Designing a minibinder against the Barnesiella prevent-host-death protein

The target is a prevent-host-death protein from Barnesiella, possibly a single domain of it: MMKIYQTRLGNLSTSVDVNGVPRRVQFLASDGVNGVFSTADEQLQRAMENSRGYGRRFKLSDIAQPASEEKIYTLVPEVRSWQDARDYLRKEPYGLSDEEVSSPALIEQAAERLNLIFSQLKKRNKR

The starting binder has 64 residues: SREKEREAILIALVKRIQAENPKFITDEDVDIAEKVAEEAVDNGIKPSPIDYLMKKFNEKKAAQ

Predicted starting complex, target first:
Amino acid sequence: MMKIYQTRLGNLSTSVDVNGVPRRVQFLASDGVNGVFSTADEQLQRAMENSRGYGRRFKLSDIAQPASEEKIYTLVPEVRSWQDARDYLRKEPYGLSDEEVSSPALIEQAAERLNLIFSQLKKRNKR
Amino acid sequence: SREKEREAILIALVKRIQAENPKFITDEDVDIAEKVAEEAVDNGIKPSPIDYLMKKFNEKKAAQ
């Protein structure tokens, strides 16, 4: 389940203890004030919500859709092949070049950067 | 309210800190900015002009 956290402190970089191990959480703010960080890691979620900074420096986002807990990612189930992924990424609104989508690794990097999930894509590391 | 005024000062400071250093703002920076904001509210200082508050922030950071 994906949760989205927000901060009013811009690009906040804060440390959260996850079972005694410090983990860095980095919010990104396009407007320089309203930072967001999302995670599906339930250990991290619990650690953040129980941390000293919760409610002071960040909180669960009021605007996000936490109940359904899709990531703030776009699901693209119509993409079923690497060629479909290339075609999808090359058209509007993304407009990527042939070079930017020239390999499966680059396609995966672009999807991660653009918050896209090719949920039906047959990709198998060594499978 | 006093809490709203402190918050406004804190946000203004963070905005200025990031404009001068467009990297991540750390927990330590926030600790200092919160102290500056609390002192400003106690002394009736408004979030504008931010230059005075930024000077206080830099003084406290340098004292660390």

The site on the target combines strand residues (Leu12 to Ser15 and Gln26 to Leu28) with loops that carry Arg8, Leu9, Asn11, Val33, Arg56 and Arg57. The binder's first helix lies against Arg8, Leu9, Asn11 and Val33. The binder loop that follows runs along the target's strand, and the second helix faces Arg56 and Arg57. Every structure and binding outcome described here is computed, not measured. Substitutions are always in the binder, and each design is compared with the working design, the best one so far.

What happens when D27H and D31K are made together? Predicted binding is far weaker. Both binder aspartates form salt bridges with the target's Arg57, and Asp27 also hydrogen-bonds to the target's Thr14 and Ser15. The variant cannot be placed reliably on the target. Removing both negative charges and adding a lysine near an arginine is a likely cause, though the two effects cannot be separated here.

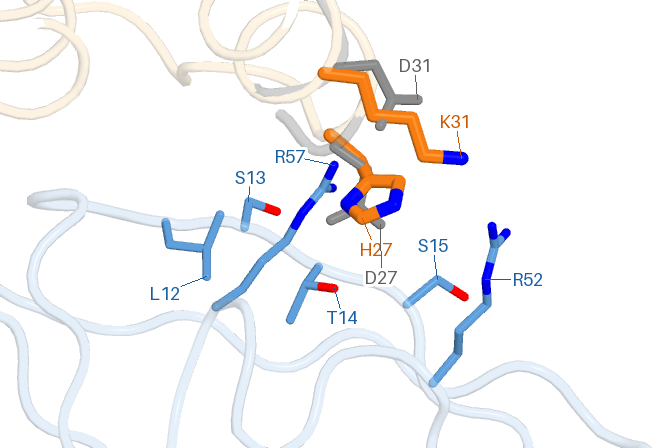
D27H and D31K, overlaid on the earlier pose near target Thr14, Ser15 and Arg57, with old side chains gray, new ones orange and target residues blue. Each close-up shows one of several predicted models, with close polar atoms joined by dashes; only those that persist from model to model count as bonds in the text.

How does K23G fare in the binder's loop? It is expected to enhance affinity, and it enters the working design. Lysine and glycine both only graze the target's Asn11, so contacts do not explain the gain. Glycine permits backbone angles that other residues resist, which may help the loop settle against the target.

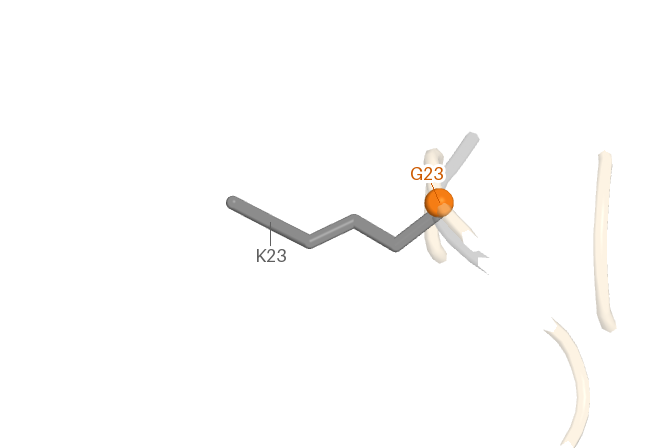
K23G, with no target residue close enough to draw.

Does E7D, in the first helix, make a difference? It is predicted to be neutral, so Glu7 stays. In the current model the glutamate scarcely reaches the target's Arg8, while the shorter aspartate forms a salt bridge with it. That bridge brings no evident advantage, and either acid seems acceptable.

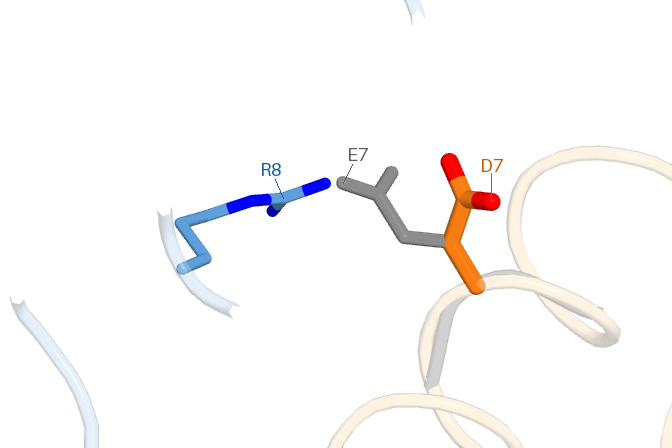
E7D and target Arg8, with the old binder overlaid on the new pose.

What does K15R do, further along that helix? The predicted effect is positive, and Arg15 is carried forward. Both side chains rest against the target's Val33, so no new contact accounts for the gain. Arginine keeps the charge and flexible stem of lysine, and its broader tip may fit this spot better.

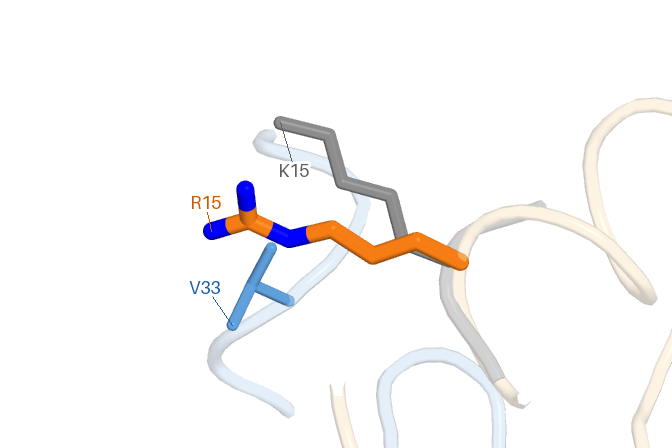
K15R beside target Val33.

What follows from F24N in the loop? It is expected to reduce affinity sharply. The binder's Phe24 lies across the target's Asn11, Ser13, Gln26 and Leu28. Asparagine still touches Ser13 and makes a hydrogen bond to Gln26, but gives up Asn11 and Leu28. The hydrogen bond appears to be poor compensation for the surface that a flat, nonpolar ring covers.

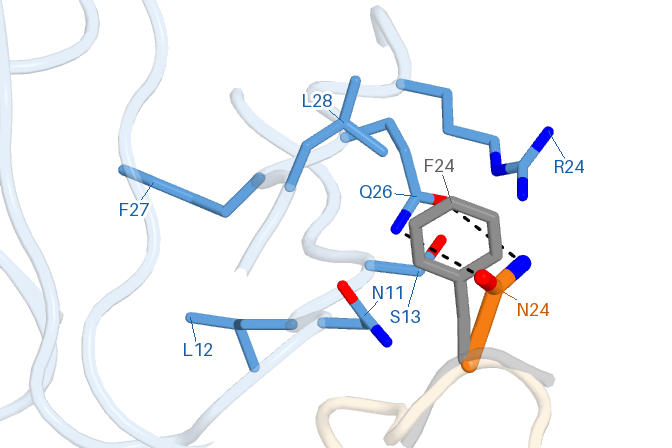
F24N among target Asn11, Ser13, Gln26 and Leu28.

How do L10V and E34M perform as a pair? They are predicted to be strongly deleterious. The binder's Leu10 packs against the target's Leu9, which the shorter valine hardly reaches. Uncharged methionine loses the salt bridges from Glu34 to the target's Arg56 and Arg57. Elsewhere, the binder's Gln18 loses its hydrogen bond to the Leu9 backbone, and its Ile25 leaves the target's Leu12. Either substitution, or both, could be responsible.

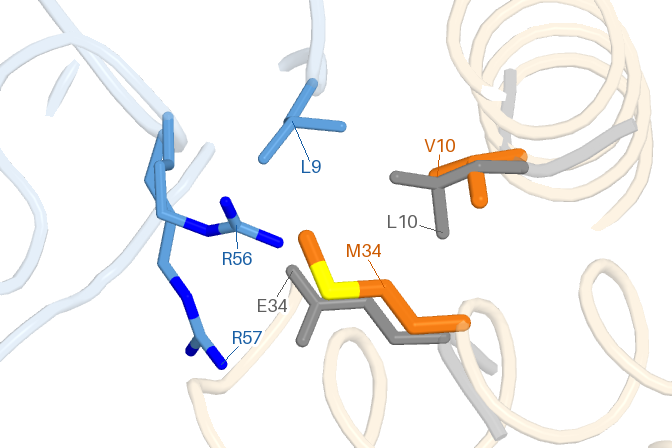
L10V and E34M with target Leu9, Arg56 and Arg57.

What is the effect of G23H? Predicted binding is weaker. The binder's Gly23 brushes the target's Asn11, and histidine makes no lasting contact. Since glycine does better than both lysine and histidine, this position probably matters through the shape of the loop.

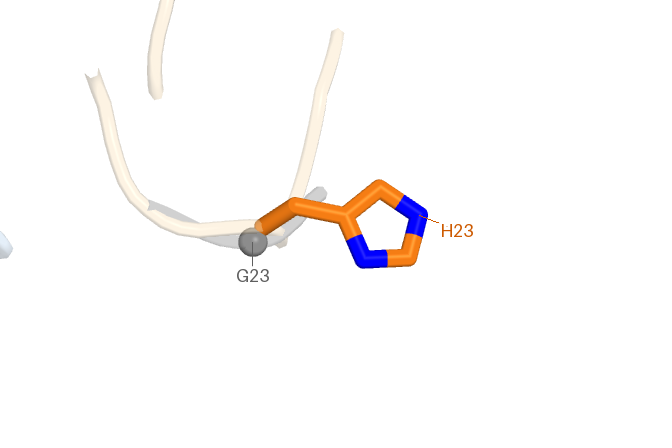
G23H, with no target residue near enough to show.

What about E7Q combined with F24I? The pair is expected to hurt a great deal. The binder's Glu7, which in the current model forms a salt bridge with the target's Arg8, becomes a neutral amide with no stable partner. Isoleucine keeps only the target's Ser13 from the patch that Phe24 covers. The binder's Gln18 and Ile25 again lose their hold on the target's Leu9 and Leu12. A branched side chain may be a poor stand-in for the ring, but the lost charge could also contribute.

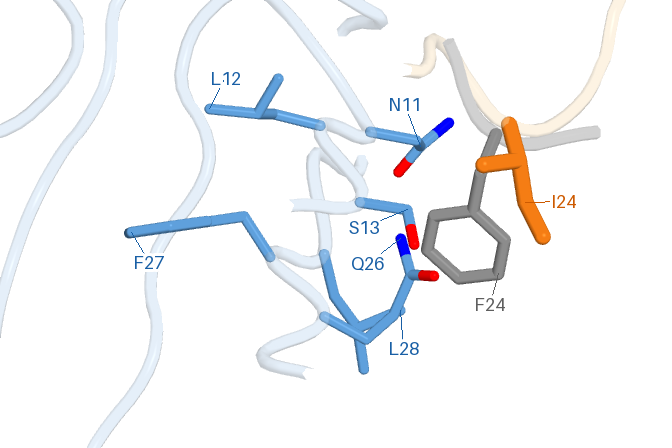
F24I with target Asn11, Ser13, Gln26 and Leu28.

How does the binder respond to F24L with E34R? The predicted effect is strongly negative. The binder adopts a different pose, in which neither new residue stays in contact with the target. The ring's packing and the glutamate's salt bridges are both gone. An arginine facing the target's Arg56 and Arg57 would plausibly be repelled, though its share of the loss is unknown.

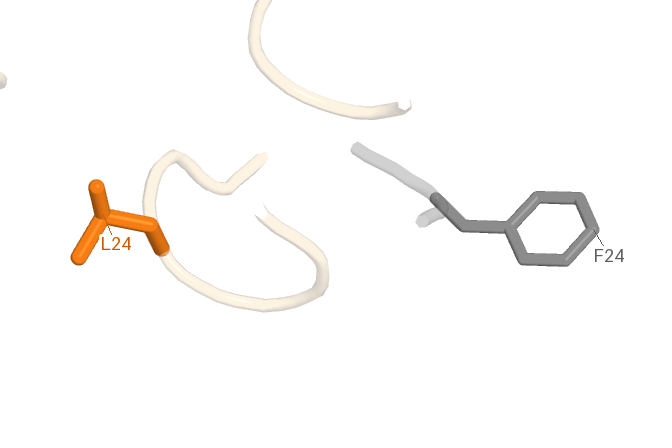
F24L, with the old binder overlaid on the new pose and no target residue close enough to draw.

What does Q18F bring to the first helix? It is expected to reduce affinity. In the working design, Gln18 hydrogen-bonds to the backbone of the target's Leu9 and Asn11. Phenylalanine cannot do so and leans on the target's Gly32 instead. This stretch of backbone seems to prefer a polar partner to added nonpolar bulk.

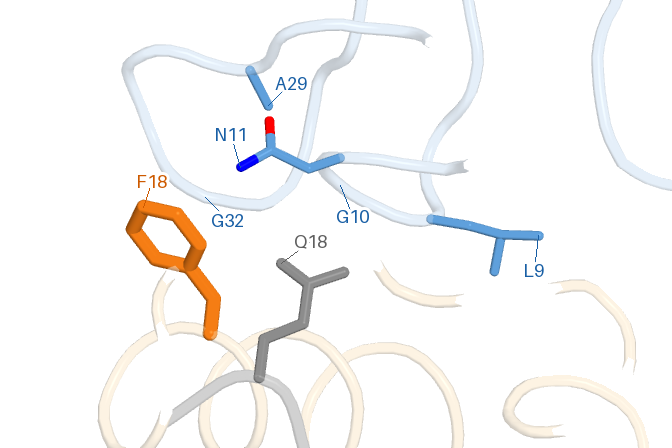
Q18F near target Leu9, Asn11 and Gly32.

And Q18M together with I25E? Predicted binding is much weaker, and no dependable pose emerges. Methionine lacks the amide with which Gln18 bonds to the target's backbone. The binder's Ile25 pairs its own backbone with the target's Asn11 and Ser13 while its side chain packs on Leu12, so glutamate would put a charge against a nonpolar residue. Both changes could plausibly contribute.

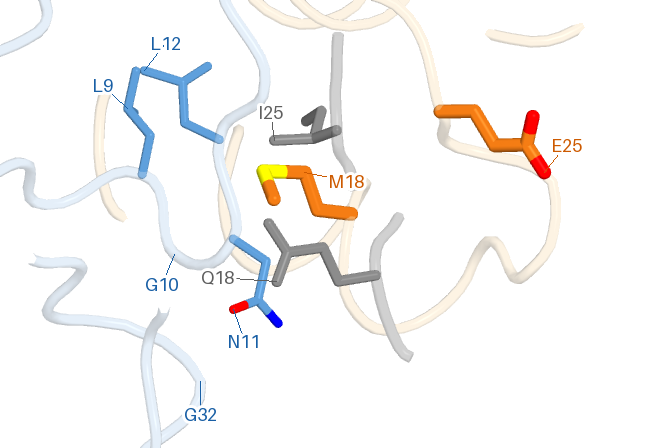
Q18M and I25E, overlaid on the earlier pose near target Leu9, Asn11 and Leu12.

Where do the neighboring substitutions F24Y and I25M lead? They are predicted to be deleterious. Tyrosine keeps most of the ring's contacts and hydrogen-bonds to the target's Gln26, but loses Leu28. Methionine preserves the backbone pairing without packing on the target's Leu12. The binder's Gln18 trades its bond to the Leu9 backbone for one to Asn11, and its Asp27 loses a backbone bond to the target's Ser13. Together, these conservative changes seem to loosen the fit along the strand.

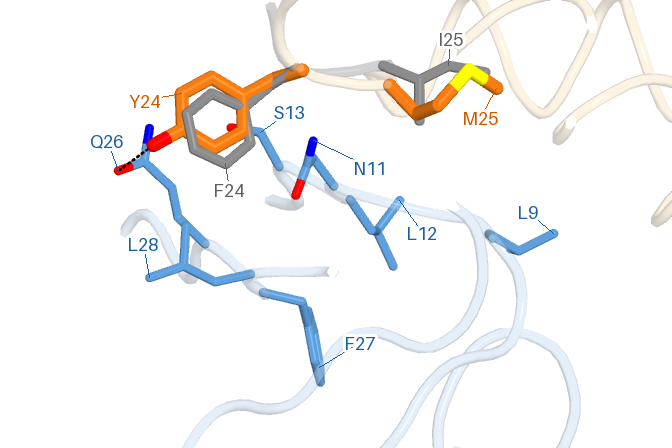
F24Y and I25M with target Asn11, Leu12, Ser13, Gln26 and Leu28.

How does R15W compare with the working design? It is expected to hurt. Tryptophan sits against the target's Val33, as arginine and lysine do, so that contact cannot explain their order. The position may prefer a flexible, charged side chain to a rigid, bulky one.

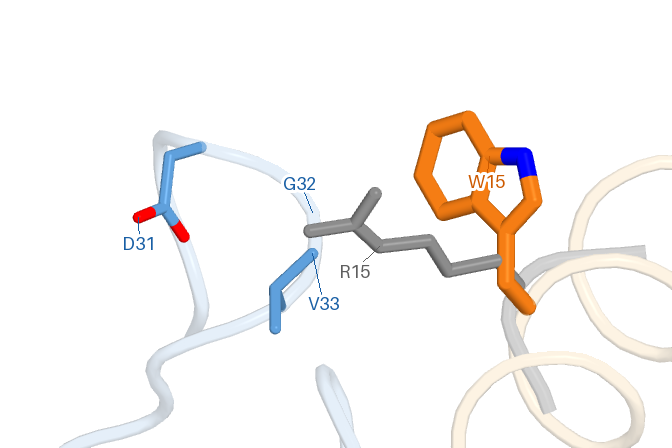
R15W near target Asp31, Gly32 and Val33.

What results from F24L paired with E34D? The pair is expected to reduce affinity greatly, and the binder's placement becomes uncertain. Leucine removes the ring that covers the target's strands, while aspartate keeps the negative charge but has less reach toward the target's Arg56 and Arg57. An acid at position 34 is therefore not enough to rescue a Leu24 design, although the shortening may carry its own cost.

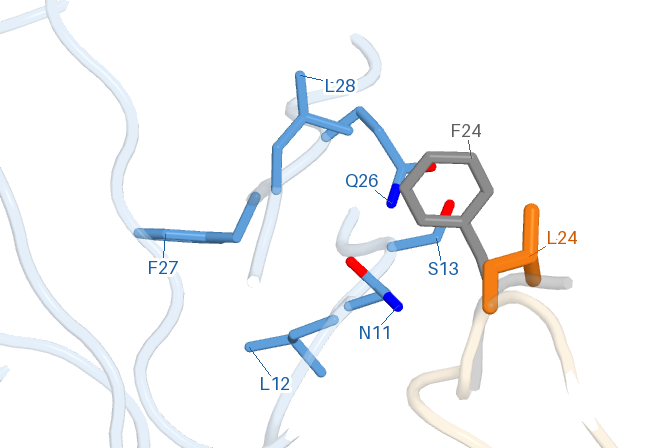
F24L with target Asn11, Ser13, Gln26 and Leu28.

What does F24H do on its own? The predicted effect is negative. Histidine makes only glancing contact with the target's Asn11 and leaves the rest of the phenylalanine's patch uncovered. The loss is smaller than with asparagine, but a ring alone does not seem sufficient: size and nonpolar character probably count too.

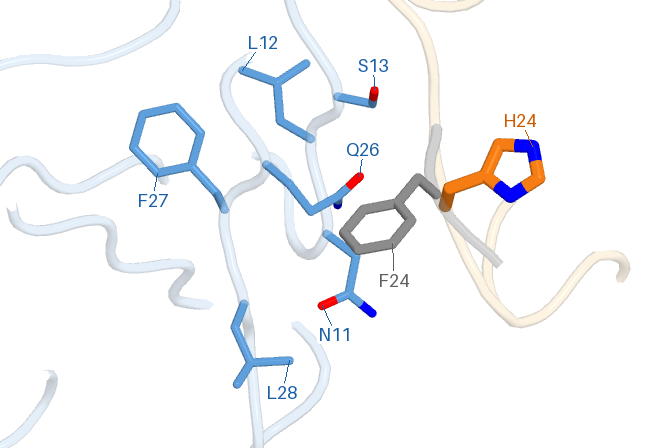
F24H with target Asn11, Ser13, Gln26 and Leu28.

Does E38D, in the second helix, matter? Predicted binding is essentially unchanged, and Glu38 is kept. Neither acid engages the target consistently, which fits a position outside the interface.

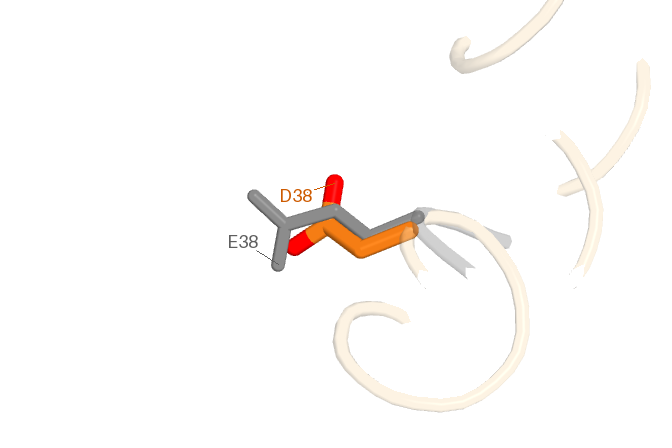
E38D, with no target residue within drawing range.

What happens with D31Q in the same helix? It is predicted to be highly deleterious, leaving no trustworthy pose. Glutamine is polar, but cannot replace the salt bridge from the binder's Asp31 to the target's Arg57. With only this residue changed, the result points to a need for negative charge here. It also suggests that losing Asp31 could alone account for the D27H and D31K result.

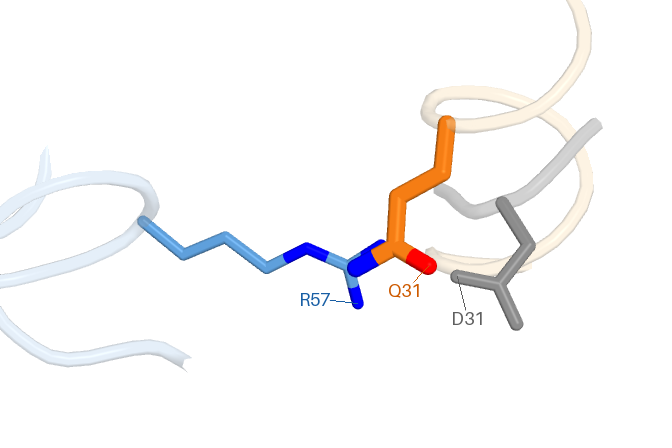
D31Q, overlaid on the earlier pose beside target Arg57.

How does P49N, in a later binder loop, turn out? It is expected to help, and Asn49 joins the working design. Neither residue has a persistent contact with the target, so the interface offers no explanation. Replacing proline frees the backbone and may affect the binder's own fold.

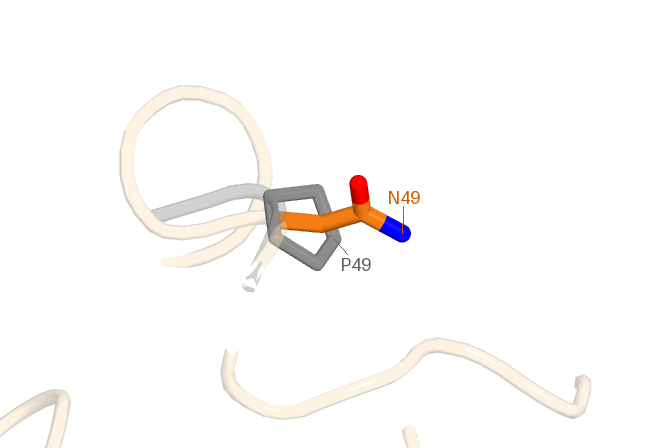
P49N, with no target residue close enough to appear.

What do V30L and A33V do in the second helix? Predicted binding is stronger, and both are kept. Like the valine before it, the binder's Leu30 packs against the target's Leu9 and Arg57, and it may fill that space more fully. Binder position 33 stays clear of the target with either residue. Elsewhere, the binder's Arg15 gains a hydrogen bond to the backbone of the target's Arg8, and Phe24 now also reaches the target's Leu12. The binder seems to sit more snugly, but neither substitution can be credited alone.

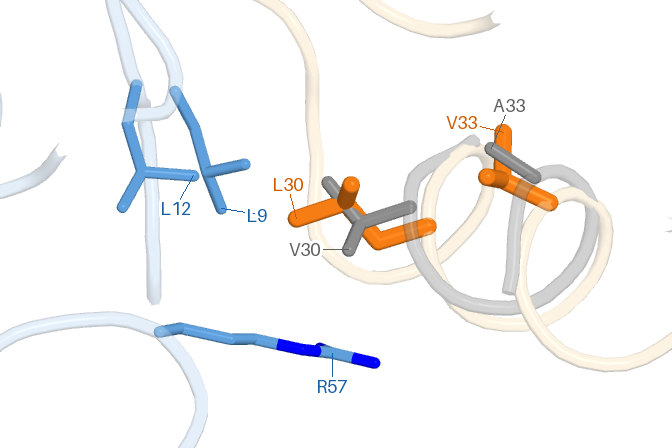
V30L and A33V with target Leu9, Leu12 and Arg57.

The best design overall carries K15R, K23G, V30L, A33V and P49N. Its interface is modelled with confidence, and its predicted binding is far stronger than that of the starting binder: SREKEREAILIALVRRIQAENPGFITDEDLDIVEKVAEEAVDNGIKPSNIDYLMKKFNEKKAAQ

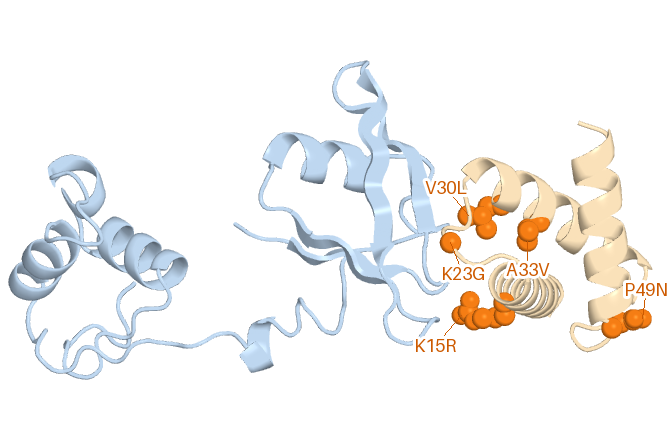
The final complex, with the target pale blue, the binder pale orange and side chains that differ from the start as orange spheres.

For this target, the predictions favor a binder that offers acids to its arginines and nonpolar packing to its strands. Asp27, Asp31 and Glu34 of the binder gather around the target's Arg57, with Glu34 also reaching Arg56. The evidence is clearest for Asp31, since the other two change only in pairs. In the binder's loop, Phe24 outperforms every alternative tried, Ile25 combines backbone pairing with packing on the target's Leu12, and glycine is preferred at position 23.

On the first helix, the predictions favor arginine at 15 and a hydrogen-bonding glutamine at 18, and accept either acid at 7, opposite the target's Arg8. Leu30 with Val33, and Asn49, are also favored in the binder, for less certain reasons. The changes to avoid are removing or reversing the negative charges that face the target's Arg56 and Arg57, making position 24 smaller or more polar, and placing bulky aromatic residues at 15 or 18.